# Mutating a minibinder against a MarR family regulator

Our target is a MarR family transcriptional regulator from Xanthomonadaceae.

Target sequence: MRVQNETPGVPASGCSCHRLRKIARLMTQRYDRALAPAGINVNQYAILRHARGQPQTVGALARSLGMERSTLSRDLGHLVAAGWVCLQRDPDDARQRRVEMRPAGDAVLRVAEPLWRATQLQIEALMGVDEVGRLHAVLDRATRTLAA

Starting binder: GDVEEFFDFLFRFLAAMAKIVLKAIAPADKDEDDKKKKKKIFKKQRKEFRKVAKRFFKRYGKKFGNKYSKLARREFKEIFEEMEDVLDDIVKQ

The predicted pose of the binder on its target:
């Protein structure tokens, strides 16, 4: 027998997707608020962090971020406009573009990293270090299982 | 609560430091004396933050346990080193 919480005013969901979207929204709000002084949101921070180092094709970067290519292309347009990255023609395939970090992007990323770290510390203080570790482990296992 | 108040302080402090660093790297800022002043302000603020962090762990270390306290001390060190490195790089240009 399965009994769901049906009391008005108390949200309940048996749907894993809904639960994940809810916590993702709450986490995003915290990171975006913390990163705002650097002029960057958490999605942009993640893109710059993954773009650091050697230039990558847009496709490779999308894969490492777990993003749809079309969504990444749109977000990259904003990062190009900000002067944080540029798109270079792939020397091995003219149909592909490589994402290159610009000095301004590196500088913003370095300013944002401490804000990001402080947010991690806040979440760990609120949830507990062990509980965050268990959350990460479950999410990593789910990602591996469902990515096949 | 007291933990929430500390993080409010930390985020306000880091926001102020971020503004100092971003203004120092702005393309329109070409005043070398102004960059040196910003670096001095940062070093003074770093010293002040160390006092606040020390007080925080003295007061709240027992509540969090050893695992969190060890993590937080490491992360505070990283936070300051990262921002100081950015300012050092700017002044050397």

Every structure and every effect on binding that we discuss is computed, not measured.

## 1. Binder positions 64, 82 and 86

For the Phe64→Leu, Glu82→Tyr and Val86→Ile variant, binding is predicted to stay about the same. Leu64 gives up the contact with the target's Ala125, while Ile86 still meets its Arg110. Glu82 had a salt bridge to the target's Arg117 but sat near its like-charged Glu113. Tyrosine removes both, hydrogen-bonding to the Arg110 backbone and resting against Glu113 and Pro114. Gains and losses may cancel, and the starting design remains our template, the best so far.

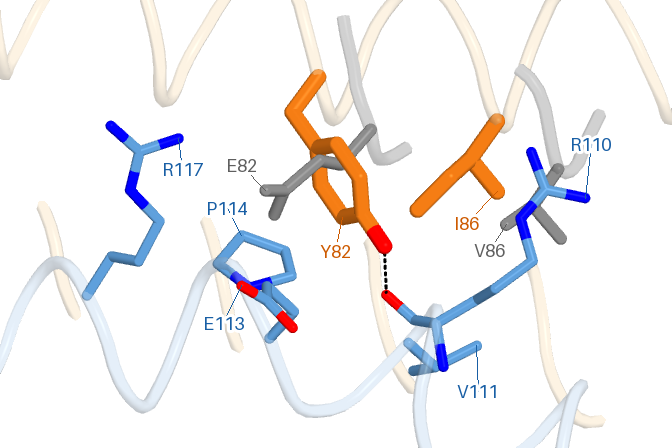
Glu82→Tyr and Val86→Ile near Arg110, Glu113 and Pro114, with old side chains gray, new ones orange and target residues blue. Dashes in these pictures mark polar contacts in a single prediction; some don't hold up in repeat predictions, and the text doesn't count them.

## 2. Binder positions 10, 14 and 67

After Leu10→Phe, Leu14→Met and Lys67→Arg, we expect affinity roughly on a par with the template. On the first helix, Phe10 keeps the target's Ala118, and Met14 adds its Pro114 to Leu115. Arg67, although still positive, loses lysine's contact with the target's Val129 and salt bridge to Asp130. We keep the template.

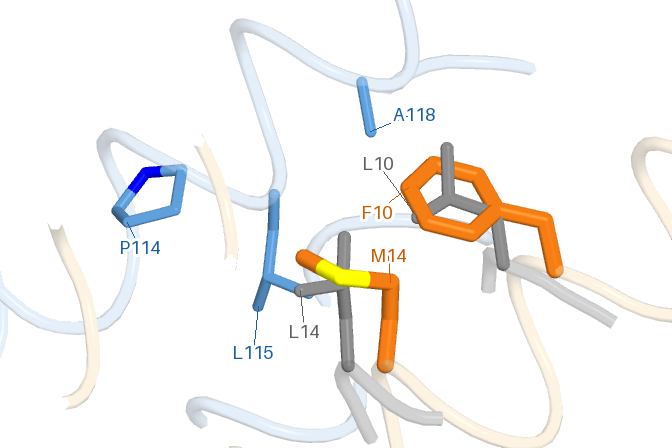
Leu14→Met and Leu10→Phe beside the target's Pro114, Leu115 and Ala118.

## 3. Binder positions 22, 64 and 79

With Leu22→Met, Phe64→Leu and Ile79→Ser, predicted affinity rises. Met22 retains the target's Ala38 and Val111 and also reaches Val108, as a flexible, nonpolar chain can. Leu64 again lets go of the target's Ala125, and little Ser79 keeps Pro114 but leaves Arg117.

Notice that the binder's Ala18 and Lys19 now meet the target's Pro37, while the Lys67 salt bridge disappears. A closer fit of the first helix may outweigh the losses, though we cannot credit any single mutation. This becomes the template.

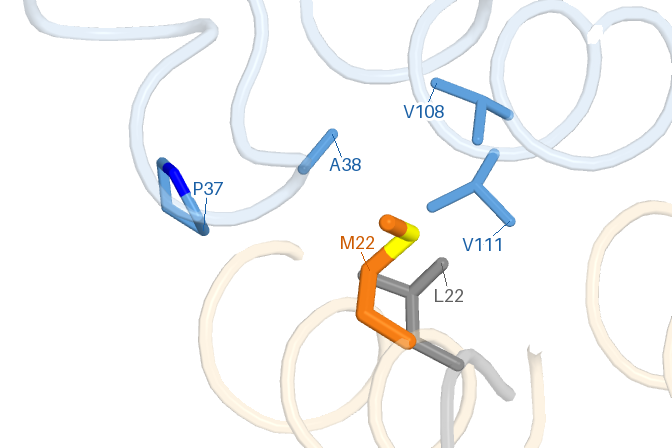
Leu22→Met among the target's Pro37, Ala38, Val108 and Val111.

## 4. Binder positions 19, 79 and 85

For the Lys19→Tyr, Ser79→Leu and Asp85→Lys variant, modelled binding deteriorates. Tyr19 only grazes the target's Pro37, where lysine lay against it. Leu79 finds no partner beyond serine's Pro114. Position 85 stays at the fringe of the target's Arg110, but now carries the same charge. The poorer packing or that charge reversal could be responsible, and we drop all three.

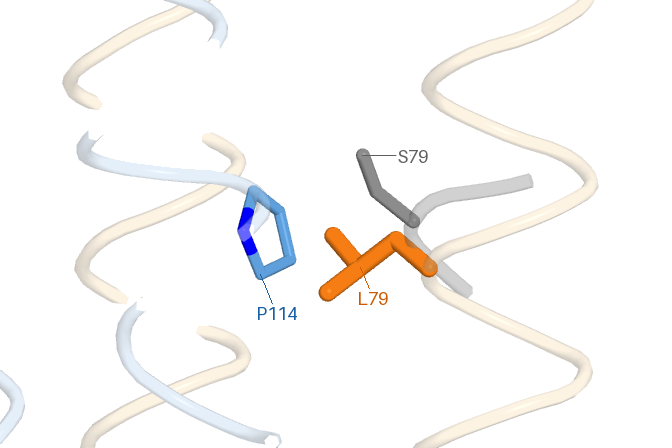
Ser79→Leu next to the target's Pro114.

## 5. Binder positions 18 and 85

After Ala18→Arg and Asp85→Thr, the binder shows a large predicted loss in affinity. The complex can no longer be placed reliably, so we have no new contacts to read. In the template, Ala18 sits against the target's Pro37, whereas Asp85 hardly reaches its Arg110. I suspect that a long, charged arginine cannot fit that nonpolar spot. The template stands.

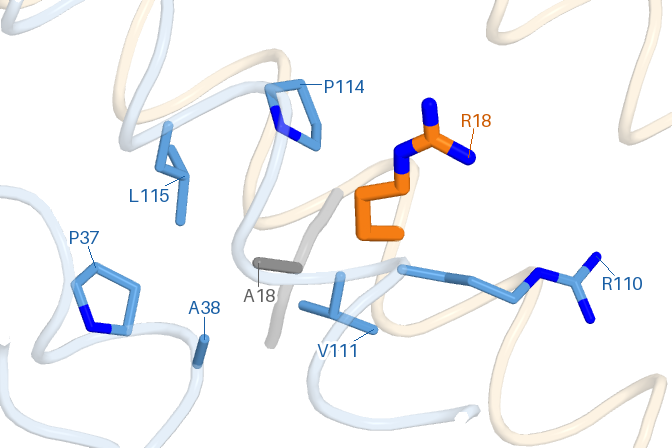
Ala18→Arg with the target's Pro37, Ala38, Val111 and Leu115.

## 6. Binder positions 7 and 21

With Phe7→Met and Val21→Phe, computed affinity falls sharply. Phe7 spans the target's Leu121, Gln122 and Ala125, and methionine misses Ala125. Phe21 brings much more bulk to the same partner valine had, the target's Val111. We may be losing a broad aromatic surface in one place and crowding another. Neither mutation stays.

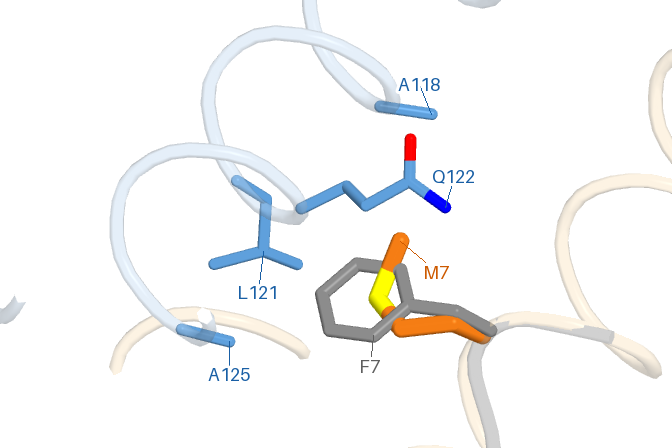
Phe7→Met facing the target's Ala118, Leu121, Gln122 and Ala125.

## 7. Binder positions 18, 27 and 86

For the Ala18→Leu, Pro27→Gly and Val86→Ile variant, binding is expected to weaken. Leu18 trades the target's Pro37 for Ala38 and Val111, and its neighbours suffer: the binder's Lys19 loses Pro37, Val21 loses Val111 and Met22 loses Val108. Leucine may be wedging the helix away. Meanwhile, Ile86 keeps the target's Arg110 but loses Ala107 and Val111, and position 27 stays off the interface. We set this variant aside.

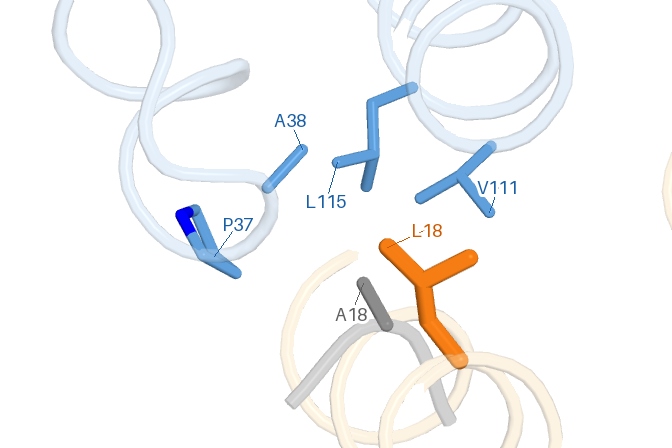
Ala18→Leu amid the target's Pro37, Ala38, Val111 and Leu115.

## 8. Binder positions 18, 27 and 86 again

After Ala18→Leu, Pro27→Asn and Val86→Thr, we predict a loss in affinity relative to the template. This time Leu18 holds the target's Pro37 as well as Ala38 and Val111, yet the binder's Lys19 and Met22 again shed contacts. Polar Thr86 only brushes the target's Arg110, and Asn27 has no lasting partner. Crowding at 18 fits both steps, but both also replace Pro27 and Val86. Our template is unchanged.

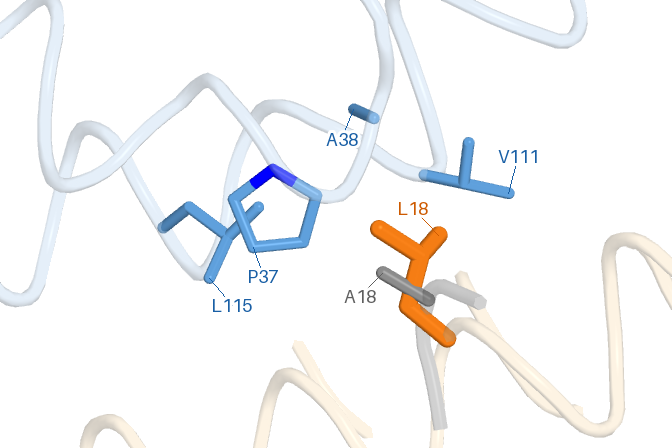
Ala18→Leu in this variant, with the target's Pro37, Ala38, Val111 and Leu115.

## 9. Binder positions 7 and 22

With Phe7→His and Met22→Phe, predicted affinity drops steeply. Histidine, smaller and more polar, keeps the target's Gln122 but abandons the nonpolar Leu121 and Ala125. Phe22 leaves the target's Val111, retains Ala38 and Val108, and extends to Gly39 and Trp84. We take neither forward.

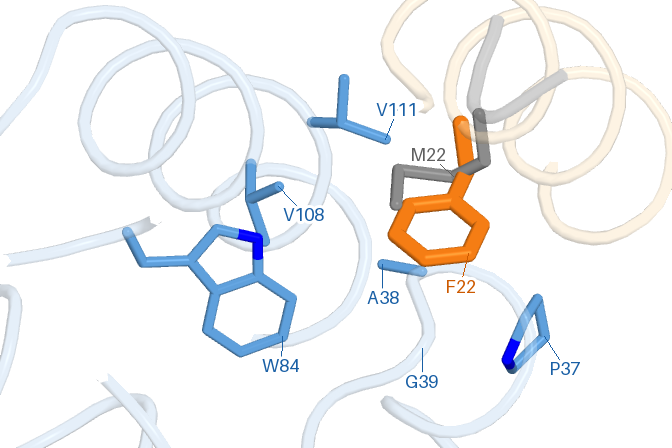
Met22→Phe near the target's Ala38, Gly39, Trp84, Val108 and Val111.

## 10. Binder positions 11, 22 and 82

For the Phe11→His, Met22→Phe and Glu82→Lys variant, modelled binding persists essentially unchanged. His11 loses the target's Ala34, keeps Ala118 and Thr119, and turns the Gln122 contact into a hydrogen bond, which may compensate. Position 82 is marginal with either charge. Phe22 has the same partners as in step 9, so that loss more likely came from histidine at 7. We stay with the template.

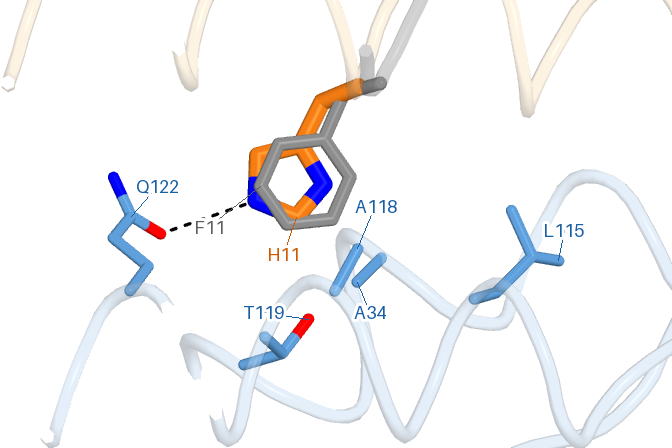
Phe11→His beside the target's Ala34, Ala118, Thr119 and Gln122.

## 11. Binder positions 18 and 79

After Ala18→His and Ser79→Phe, the binder is expected to lose a great deal of affinity. His18 hydrogen-bonds to the target's Pro37 backbone and reaches Ala38 and Val111, while Phe79 adds Ala118 to Pro114. But the binder's Lys19 comes off Pro37, and Met22 off Ala38 and Val108. As with leucine, a larger residue at 18 seems to gain contacts at its neighbours' expense, and bulk at 79 may contribute. We discard both.

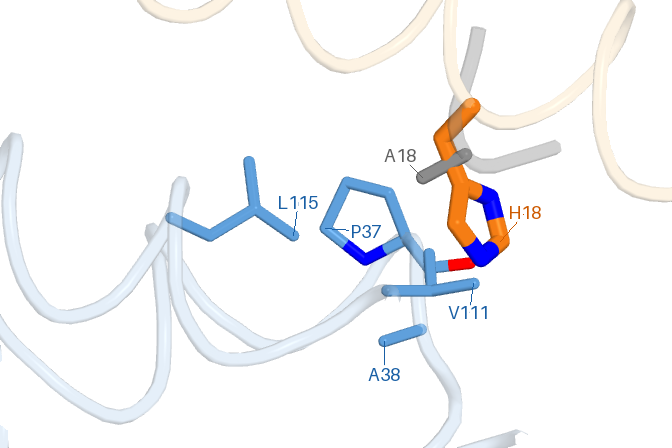
Ala18→His with the target's Pro37, Ala38, Val111 and Leu115.

## 12. Binder positions 29, 75 and 83

With Asp29→Tyr, Glu75→Met and Met83→Tyr, computed affinity rises. Asp29 had no stable partner, but tyrosine lays its ring against the target's Pro103 and Ala104. On the third helix, Met75 gives up a salt bridge to the target's Arg117, keeps Leu121 and gains Ala118. Tyr83 preserves methionine's contacts with the target's Val111 and Pro114 and adds a hydrogen bond to the Val111 backbone. Each plausibly suits this largely nonpolar surface, and together they form our new template.

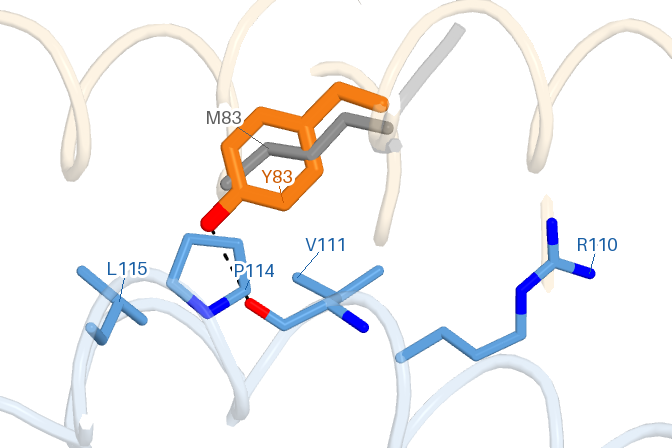
Met83→Tyr beside the target's Arg110, Val111, Pro114 and Leu115.

## 13. Binder positions 3, 15 and 82

For the Val3→Ser, Ala15→Gly and Glu82→Ala variant, predicted binding is little changed. Position 3 only skims the target's Ala125 either way. Without alanine's methyl group, Gly15 loosens the contact with its Pro37. Ala82 forfeits the salt bridge that glutamate makes to the target's Arg110 in this template, so that pairing appears dispensable. We retain the template.

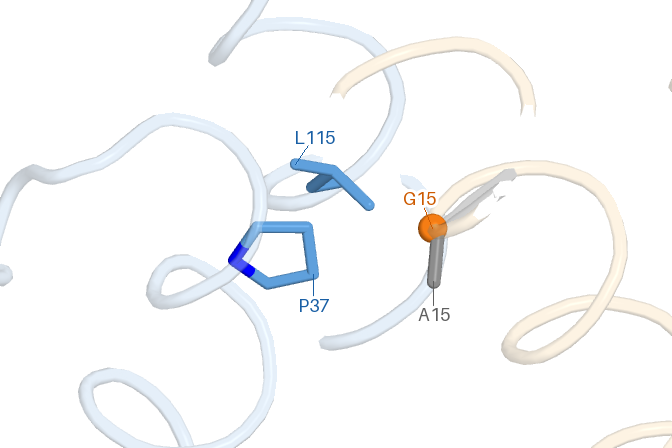
Ala15→Gly near the target's Pro37 and Leu115.

## 14. Binder positions 15, 19 and 66

After Ala15→Gly, Lys19→Arg and Asn66→Asp, the binder shows near parity in predicted affinity with the template. Gly15 again makes only glancing contact with the target's Pro37 and Leu115. Arg19 lies along Pro37 as lysine did, presumably through its similar nonpolar stem. Position 66, on the second helix, stays clear of the target. Nothing is carried forward.

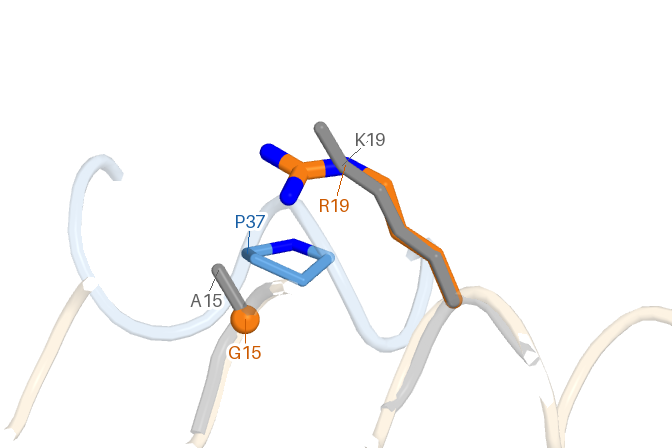
Ala15→Gly and Lys19→Arg around the target's Pro37.

## 15. Binder positions 9 and 19

With Phe9→Leu and Lys19→Arg, modelled affinity rises above the template's. Neither residue at 9 engages the target steadily, and Arg19 simply keeps the target's Pro37, so the contacts do not explain the gain. Arg19 also appeared in the level result of step 14, which hints at Leu9 without isolating it. We keep both.

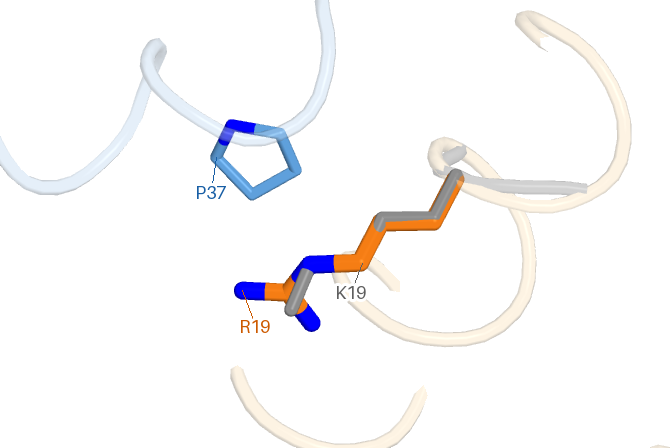
Lys19→Arg against the target's Pro37.

## What this target wants

The best design combines the mutations of steps 3, 12 and 15. It is predicted to bind far better than the starting design, with a confidently modelled interface.

Final binder: GDVEEFFDLLFRFLAAMARIVMKAIAPAYKDEDDKKKKKKIFKKQRKEFRKVAKRFFKRYGKKLGNKYSKLARRMFKESFEEYEDVLDDIVKQ

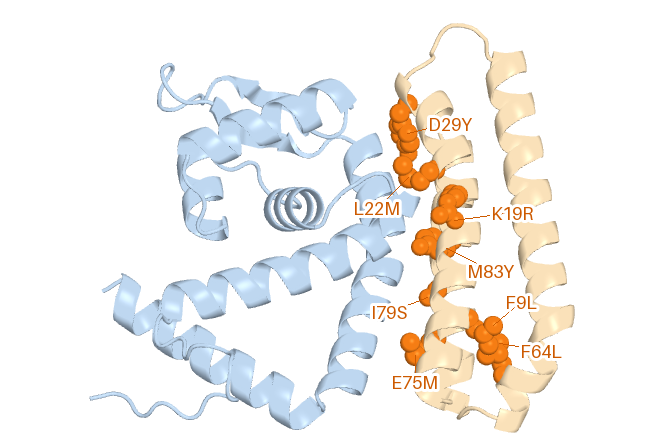
The final complex, with the target pale blue, the binder pale orange and side chains that differ from the start as orange spheres.

The predictions favor a largely nonpolar first helix. Keep the binder's Phe7 against the target's Leu121, Gln122 and Ala125, with Leu10, Phe11 and Leu14 covering the stretch from Pro114 to Gln122. Around the target's Pro37, Ala38 and Val111, they favor tiny Ala18, compact Val21, flexible Met22 and a long-stemmed arginine or lysine at 19.

The best design also extends the binder's Tyr29 to the target's Pro103 and Ala104. Its third helix offers nonpolar Met75 to Leu121, Tyr83 to the Val111 backbone, and Val86 and Asp89 to Arg110, with a small serine at 79. Binder positions 11, 15 and 82 appear more forgiving.

Above all, avoid enlarging the binder's Ala18 or replacing its Phe7, and be wary of bulk at 21 or 79. These mutations always came with others, so the blame is inferred, but the predictions consistently disfavor variants in which a larger residue at 18 displaces its neighbours.